The starting design is a 72-residue minibinder that lays its first and third helices against a mostly helical face of its target, an anti-sigma factor antagonist from Saprospirales.

Target sequence: MNLNYSLAEKDGIQVLQIKDLLSEHANREIIKAVEHKLREGYASFVVDLAAVEYMNSVGLNFLLTMRARSTESGGGLVVANVSEKVKSLLDMTKLTPMFVMSTSVEQALQKVQQN

Starting binder: SPEPLTSREPLELVDLAERLIEGLEERGETDEEKSYEAAEELMEEKGLSPAQRKMFRALFPVFLAEARAERQ

Backbone model:
């Protein structure tokens, strides 16, 4: 078990729960785990940020990487439980329209499956 | 009309902004106007499209302010 993240399947979708996105090295390890799931044939992901109060440019890089990989594989990405501070960063950088968001993992699963 | 961004382009623009800011910090550049001039020169050097420049101009000031705050 990795203390910084968990990755588990629900309804054919990979749900990624993250504790923080502040470390470029730790984020690369998450991406490696995601790459493994992509090779197994998964293409759609839910990123659960309930534990992430704030992030910076390193976290934006991670989210955009996830978006690119899901899109390239023919799937989708939904970001669940975005805090006010994270939303503010997305708004300030004009990246908010790039992401599908939800207020819960359950809603995210429904949104990602309708694509 | 301008081509829309590909799925990779937002990530590439974030990487480009991060690298520019790292370079500015390494050479000790603290002047805001010169930092913005460097951003415009980089966009011209890289031949960014209008859509890419629009996004880079939104990213760069936020990332620059973030980097400056970390030095405080």
């Amino acid at each position: 078990m990795n203390l910084n993240y968990s990755l588990a399947e629900k309804d054919g979708i990979q749900v990624l729960q993250i504790k923080d996105l502040l470390s470029e090295h730790a984020n690369r390890e998450i991406i490696k785990a995601v790459e493994h799931k992509l090779r197994e044939g998964y293409a759609s992901f839910v990123v659960d940020l309930a534990a992430v109060e704030y992030m910076n440019s390193v976290g934006l890089n991670f989210l955009l990487t996830m978006r690119a990989r899901s899109t390239e594989s023919g799937g989708g990405l939904v970001v669940a439980n975005v805090s006010e501070k994270v939303k503010s960063l997305l708004d300030m950088t004009k990246l908010t329209p790039m992401f599908v968001m939800s207020t819960s993992v359950e809603q995210a699963l429904q949104k990602v499956q309708q694509n | 009309s301008p081509e829309p961004l590909t799925s990779r382009e937002p990530l590439e623009l974030v990487d480009l902004a991060e690298r520019l800011i790292e370079g500015l910090e390494e050479r000790g550049e603290t002047d805001e106007e010169k930092s913005y001039e460097a951003a415009e020169e980089l966009m011209e050097e890289k031949g960014l499209s209008p859509a890419q420049r629009k996004m880079f101009r939104a990213l760069f000031p936020v990332f620059l302010a973030e980097a400056r705050a970390e030095r405080q």

On the binder's first helix, Pro10, Leu11 and Val14 gather around target Leu64. On its third, Met55, Ala58, Leu59 and Val62 cover the target's Met92 to Leu95 stretch, while Phe63 and Glu66 meet target Ser57. All structures and outcomes here are computed, and none has been confirmed by experiment. Each mutant is made from, and compared with, the baseline, meaning the best design so far.

Binder Val62 rests on target Met92 and Thr93. Does V62M raise, lower or preserve predicted binding? It lowers it. Methionine trades both partners for target Leu89, suggesting that it is too long for the original niche.

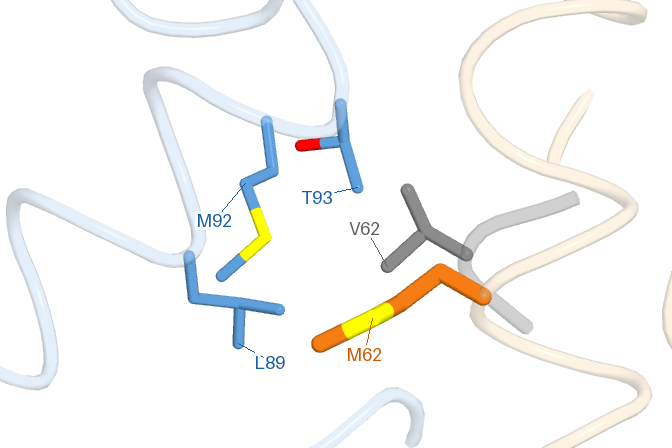
V62M is shown beside target Leu89, Met92 and Thr93, with the old side chain gray, the new one orange and target residues blue. Only one of the repeated predictions is pictured each time, with dashes for its possible hydrogen bonds; the discussion ignores those that don't recur across predictions.

Binder Arg8 forms a salt bridge with target Glu72, close to the target's positive Arg69. Is R8Y expected to bind more tightly or more loosely than the baseline? More loosely. Tyrosine finds no lasting partner, and binder Ser7 leaves target Thr71. Losing the bridge may outweigh any relief from repulsion.

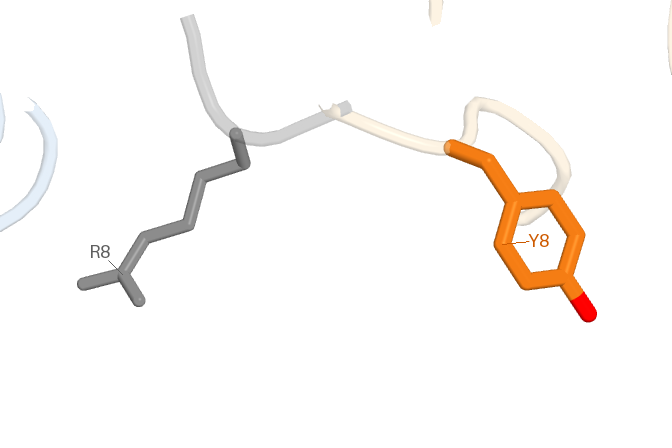
R8Y is shown with no target residue near enough to draw.

Binder Leu11 touches target Asn61, Leu64 and Thr65, and binder Leu59 touches target Thr93 and Leu95. Is it true that L11H with L59S binds about as well as the baseline? No, predicted binding is far worse. The binder has no reliable placement, plausibly because two greasy contacts turn polar at once.

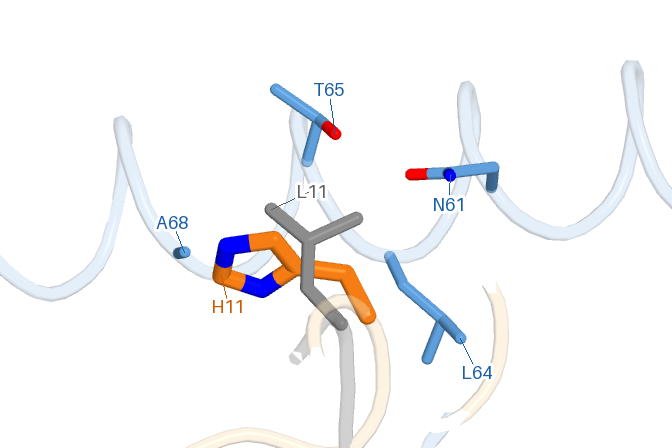
L11H is shown with target Asn61, Leu64, Thr65 and Ala68.

Binder Pro10 lies against target Leu64 and Met98. If you order P10V, should you expect binding to suffer? No, it is predicted to help, and this mutant becomes the baseline. Valine only grazes target Leu95, and the binder shifts, losing contacts from its Ser7, Val14 and Asp15 to target Thr71, Leu64 and Asn61, respectively. The contacts do not explain the gain, though replacing proline may let the helix settle differently.

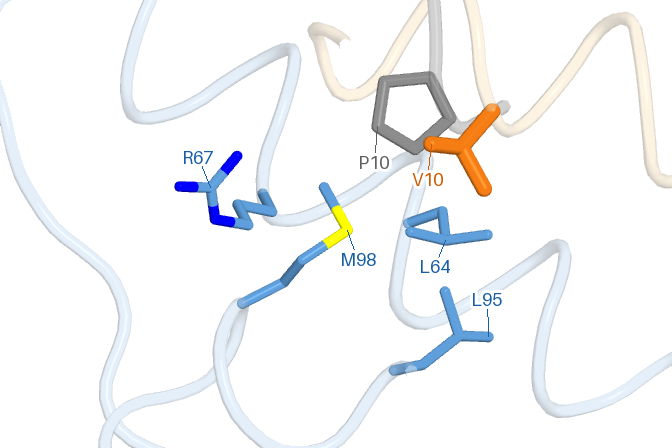
P10V is shown with target Leu64, Arg67, Leu95 and Met98.

Binder Leu59 now leans on target Leu95. Would L59Y cost some binding? Yes, the predicted loss is large. Tyrosine meets target Met92 and Thr93 with the binder docked differently, so the ring probably cannot fit where leucine sits.

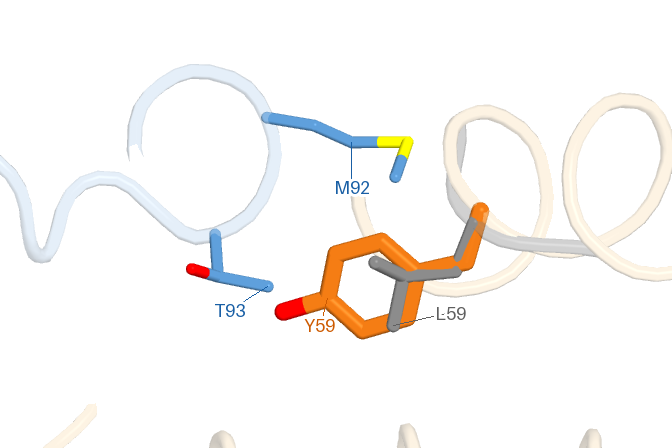
L59Y is shown with target Met92 and Thr93.

Binder Ser7 and Glu18, on the first helix, have no stable target partners in this baseline. What is the verdict on S7Q with E18N? Unfavorable, with far weaker predicted binding. No dependable arrangement emerges, so contacts cannot say which change is responsible.

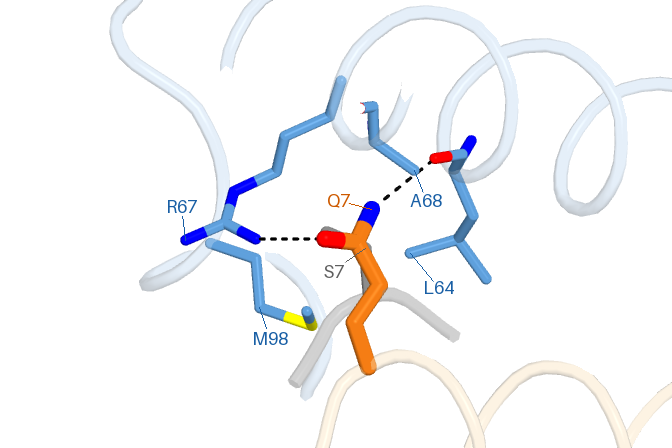
S7Q is shown with target Leu64, Arg67, Ala68 and Met98.

Binder Phe63 also lacks a consistent contact at this stage. Does F63R raise, lower or preserve modelled binding? It lowers it sharply. Arginine hydrogen-bonds to the backbone of target Lys94 and touches target Met98, but these contacts may be poor compensation for swapping a hydrophobic ring for a charge.

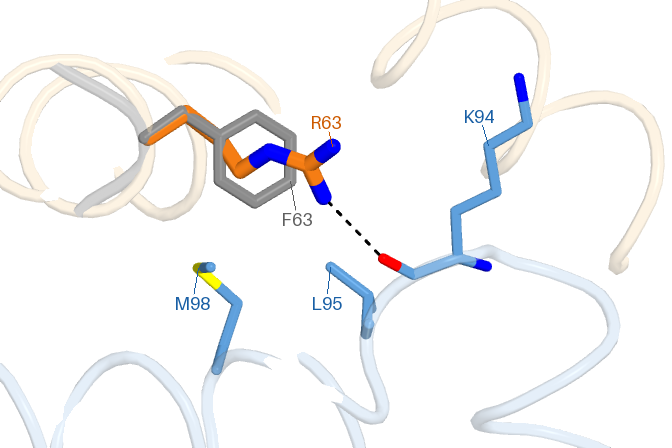
F63R is shown with target Lys94, Leu95 and Met98.

Neither Glu22 on the binder's first helix nor Glu70 on its third holds on to the target. Does E22D with E70A bind more tightly or more loosely? Neither, as predicted binding is about the same, and the baseline stays. Binder Ala58 gains contact with target Thr93, but both new residues remain unengaged, which probably explains the tolerance.

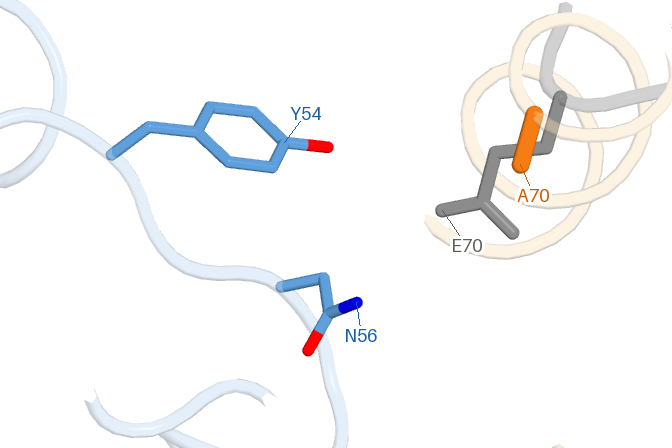
E70A is shown with target Tyr54 and Asn56.

Binder Ala58 and Phe63 have no firm target contacts in the baseline. Is it true that A58V with F63L leaves binding about equal? No, computed binding is much worse. Valine meets target Leu64, and leucine just brushes target Met98. The reshaped third helix may fit less well, though the two effects cannot be separated.

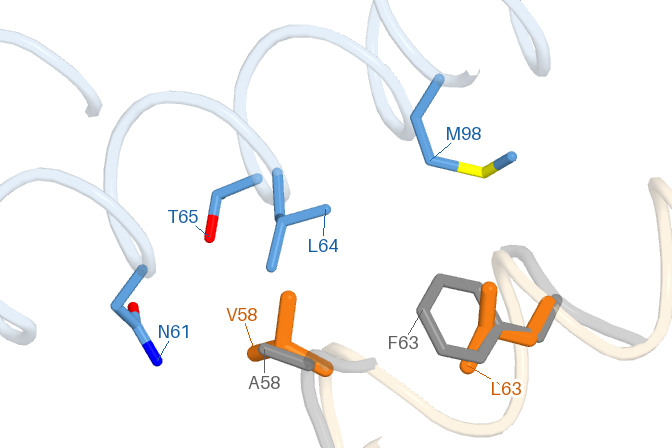
A58V and F63L are shown with target Asn61, Leu64, Thr65 and Met98.

Binder Ser7 still has no regular partner. Before you order S7D, can you tell whether it hurts binding? It is predicted to be essentially neutral and is not kept. Aspartate forms a salt bridge with target Arg67 and touches target Ala68, but the binder shifts, perhaps offsetting the benefit.

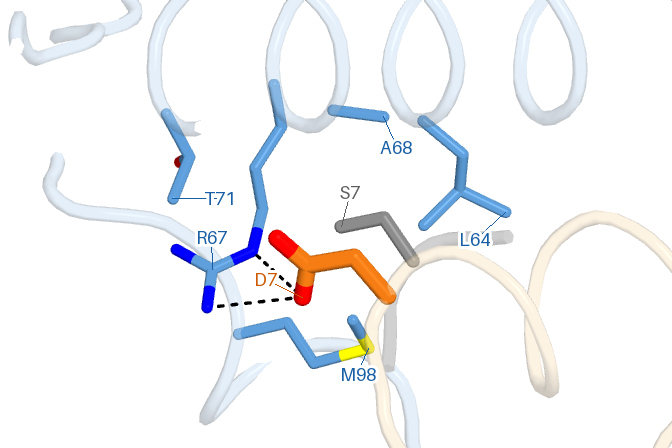
S7D is shown with target Leu64, Arg67, Ala68, Thr71 and Met98.

Binder Arg8 makes no persistent target contact in this baseline. Would R8A cost any binding? Yes, a great deal is lost in the prediction. Alanine has no partner either, and the binder shifts, its Glu66 gaining a hydrogen bond to the backbone of target Ser57. These contacts leave the loss unexplained, although longer-range attraction to target Glu72 could matter.

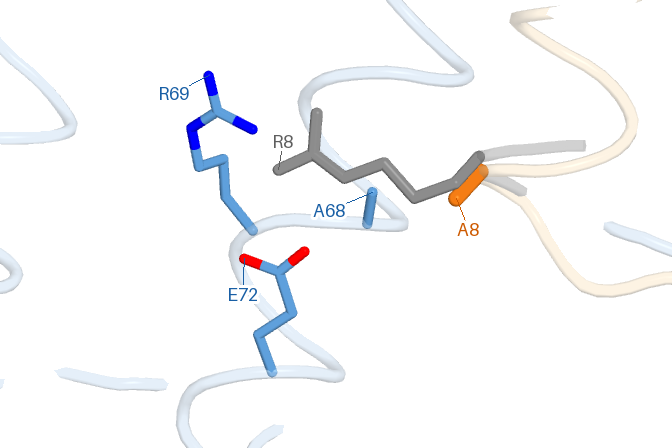
R8A is shown with target Ala68, Arg69 and Glu72.

Binder Thr6, in a loop, and binder Glu70 have no settled contact with the target. What is the verdict on T6I with E70M? Unfavorable, with much weaker modelled binding. Isoleucine stays free, while methionine meets target Tyr54 in a different binding arrangement. The added hydrophobic surface may encourage a poorer way of docking.

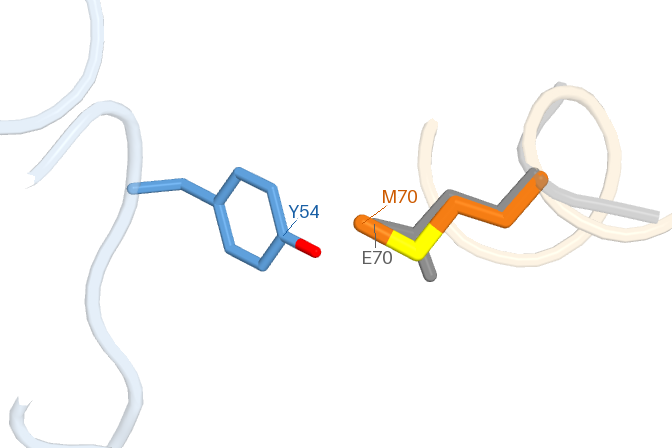
E70M is shown with target Tyr54.

Binder Leu59 touches target Leu95, while binder Val62 currently lacks a stable partner. Does L59H with V62I raise, lower or preserve predicted binding? It lowers it greatly, leaving the binder's placement uncertain. Polar histidine is a reasonable suspect, given the other losses at position 59, but it is not tested alone.

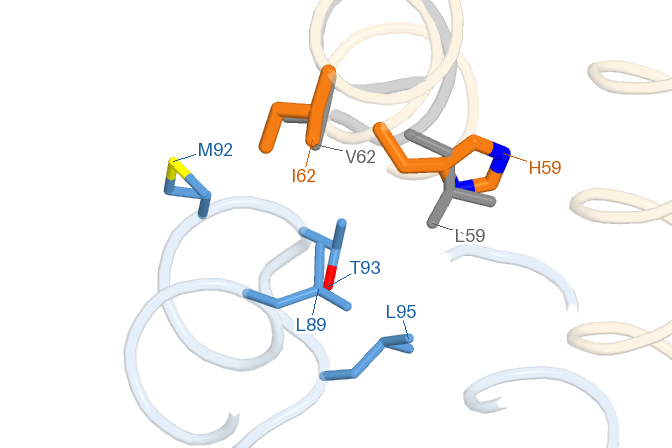
L59H and V62I are shown with target Leu89, Met92, Thr93 and Leu95.

With binder Arg8 and Glu70 both unengaged, would you expect R8K with E70Q to bind more tightly or more loosely? Far more loosely, according to the prediction. Neither new residue takes hold of the target, so contacts offer no explanation. Keeping a positive charge at position 8 is not enough in this pairing.

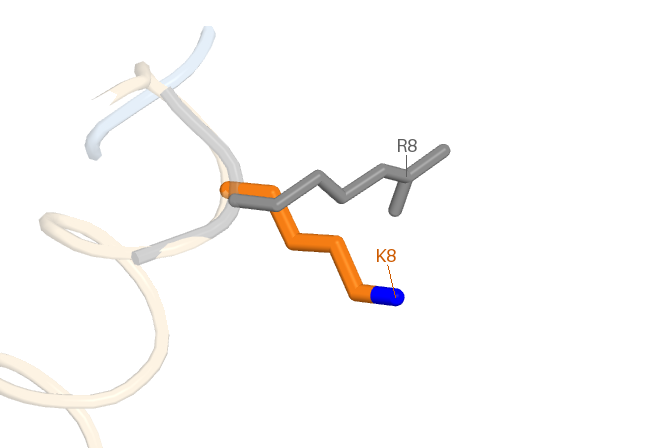
R8K is shown with no target residue within drawing distance.

Binder Glu18 has no lasting target contact in the baseline. Is it true that E18R binds about equally well? No, it is predicted to bind better and becomes the baseline. Arginine forms a salt bridge with target Glu24 and rests on target Ser57, while binder Asp15 regains its hydrogen bond to target Asn61. A long, positive side chain probably suits this acidic neighbor better than a negative one.

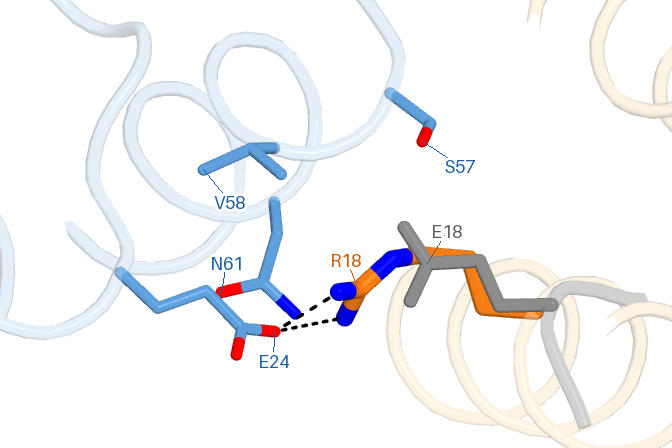
E18R is shown with target Glu24, Ser57, Val58 and Asn61.

Binder Val10 now sits against target Leu64 and Met98, and binder Leu11 against target Asn61 and Leu64. If you order V10I with L11A, should you expect binding to suffer? Yes, predicted binding suffers badly. The binder docks differently, with isoleucine on target Ser57, Leu60 and Thr93, and alanine on target Thr93 and Lys94. Together the changes probably spoil the fit around target Leu64.

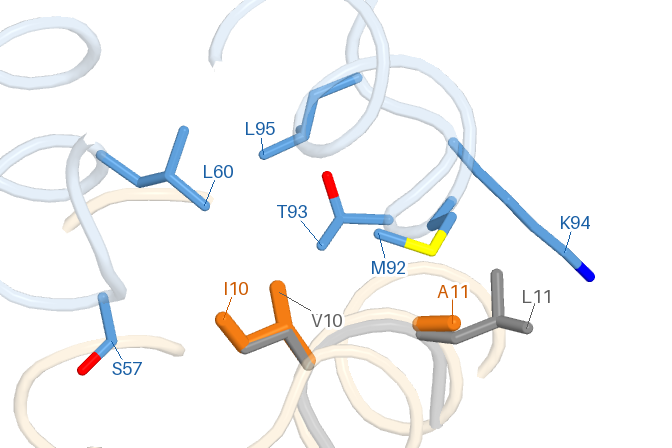
V10I and L11A are shown with target Ser57, Leu60 and Met92 through Leu95.

Binder Arg8 now touches target Ala68 and bridges to Glu72 near Arg69, while binder Glu66 touches target Asn56 and hydrogen-bonds to the backbone of Ser57. Would R8N with E66P cost some binding? Yes, the computed loss is large. Neither replacement keeps those contacts, and the binder shifts. Both lost polar links may contribute, and proline may also distort the third helix.

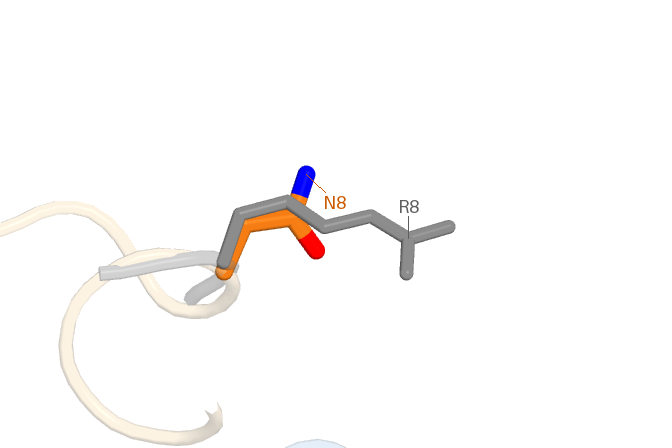
R8N is shown with no target residue close enough to include.

Binder Val14 lightly brushes target Ser57, Asn61 and Leu64, and binder Asp15 hydrogen-bonds to target Asn61. What is the verdict on V14I with D15S? Favorable, with stronger predicted binding, so both changes are kept. Isoleucine skims target Leu60, Asn61 and Leu64, while serine has no regular partner. Binder Ser7 gains contact with target Leu64, and binder Arg18 leaves target Ser57. The larger isoleucine might improve the fit, but neither change can take the credit alone.

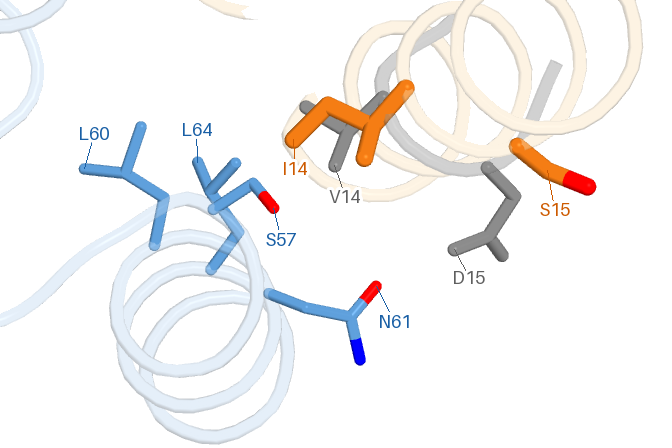
V14I and D15S are shown with target Ser57, Leu60, Asn61 and Leu64.

That mutant is the best design overall, carrying P10V, V14I, D15S and E18R. It has a confidently modelled interface and is predicted to bind far better than the start.

Final binder: SPEPLTSREVLELISLARRLIEGLEERGETDEEKSYEAAEELMEEKGLSPAQRKMFRALFPVFLAEARAERQ

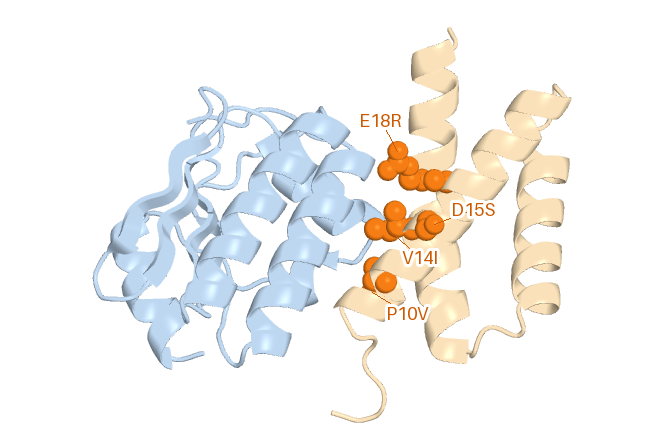
The final complex is shown with the target pale blue, the binder pale orange and the side chains changed by P10V, V14I, D15S and E18R as orange spheres.

Against this target, the predictions favor a closely fitted hydrophobic center. On the binder's first helix, that means valine rather than proline at position 10 and leucine at 11, both against target Leu64, with Ile14 and Ser15 favored as a pair. On the third helix, binder Leu59 and Val62 cover the patch around target Thr93, and binder Phe63 lies on target Ser57 and Leu60. Binder Met55 and Ala58 add contacts with target Leu95 and Lys94, though their individual importance is untested.

Around that center, the predictions favor long, charged side chains: binder Arg8 for target Glu72, binder Arg18 for target Glu24, and binder Glu66 for hydrogen bonds to target Ser57. They argue against tyrosine at binder position 59, methionine at 62, arginine at 63 and replacing Arg8, even when it looks idle. Paired changes that make the central leucines polar, shrink Leu11 or put proline in the third helix are also predicted to do badly.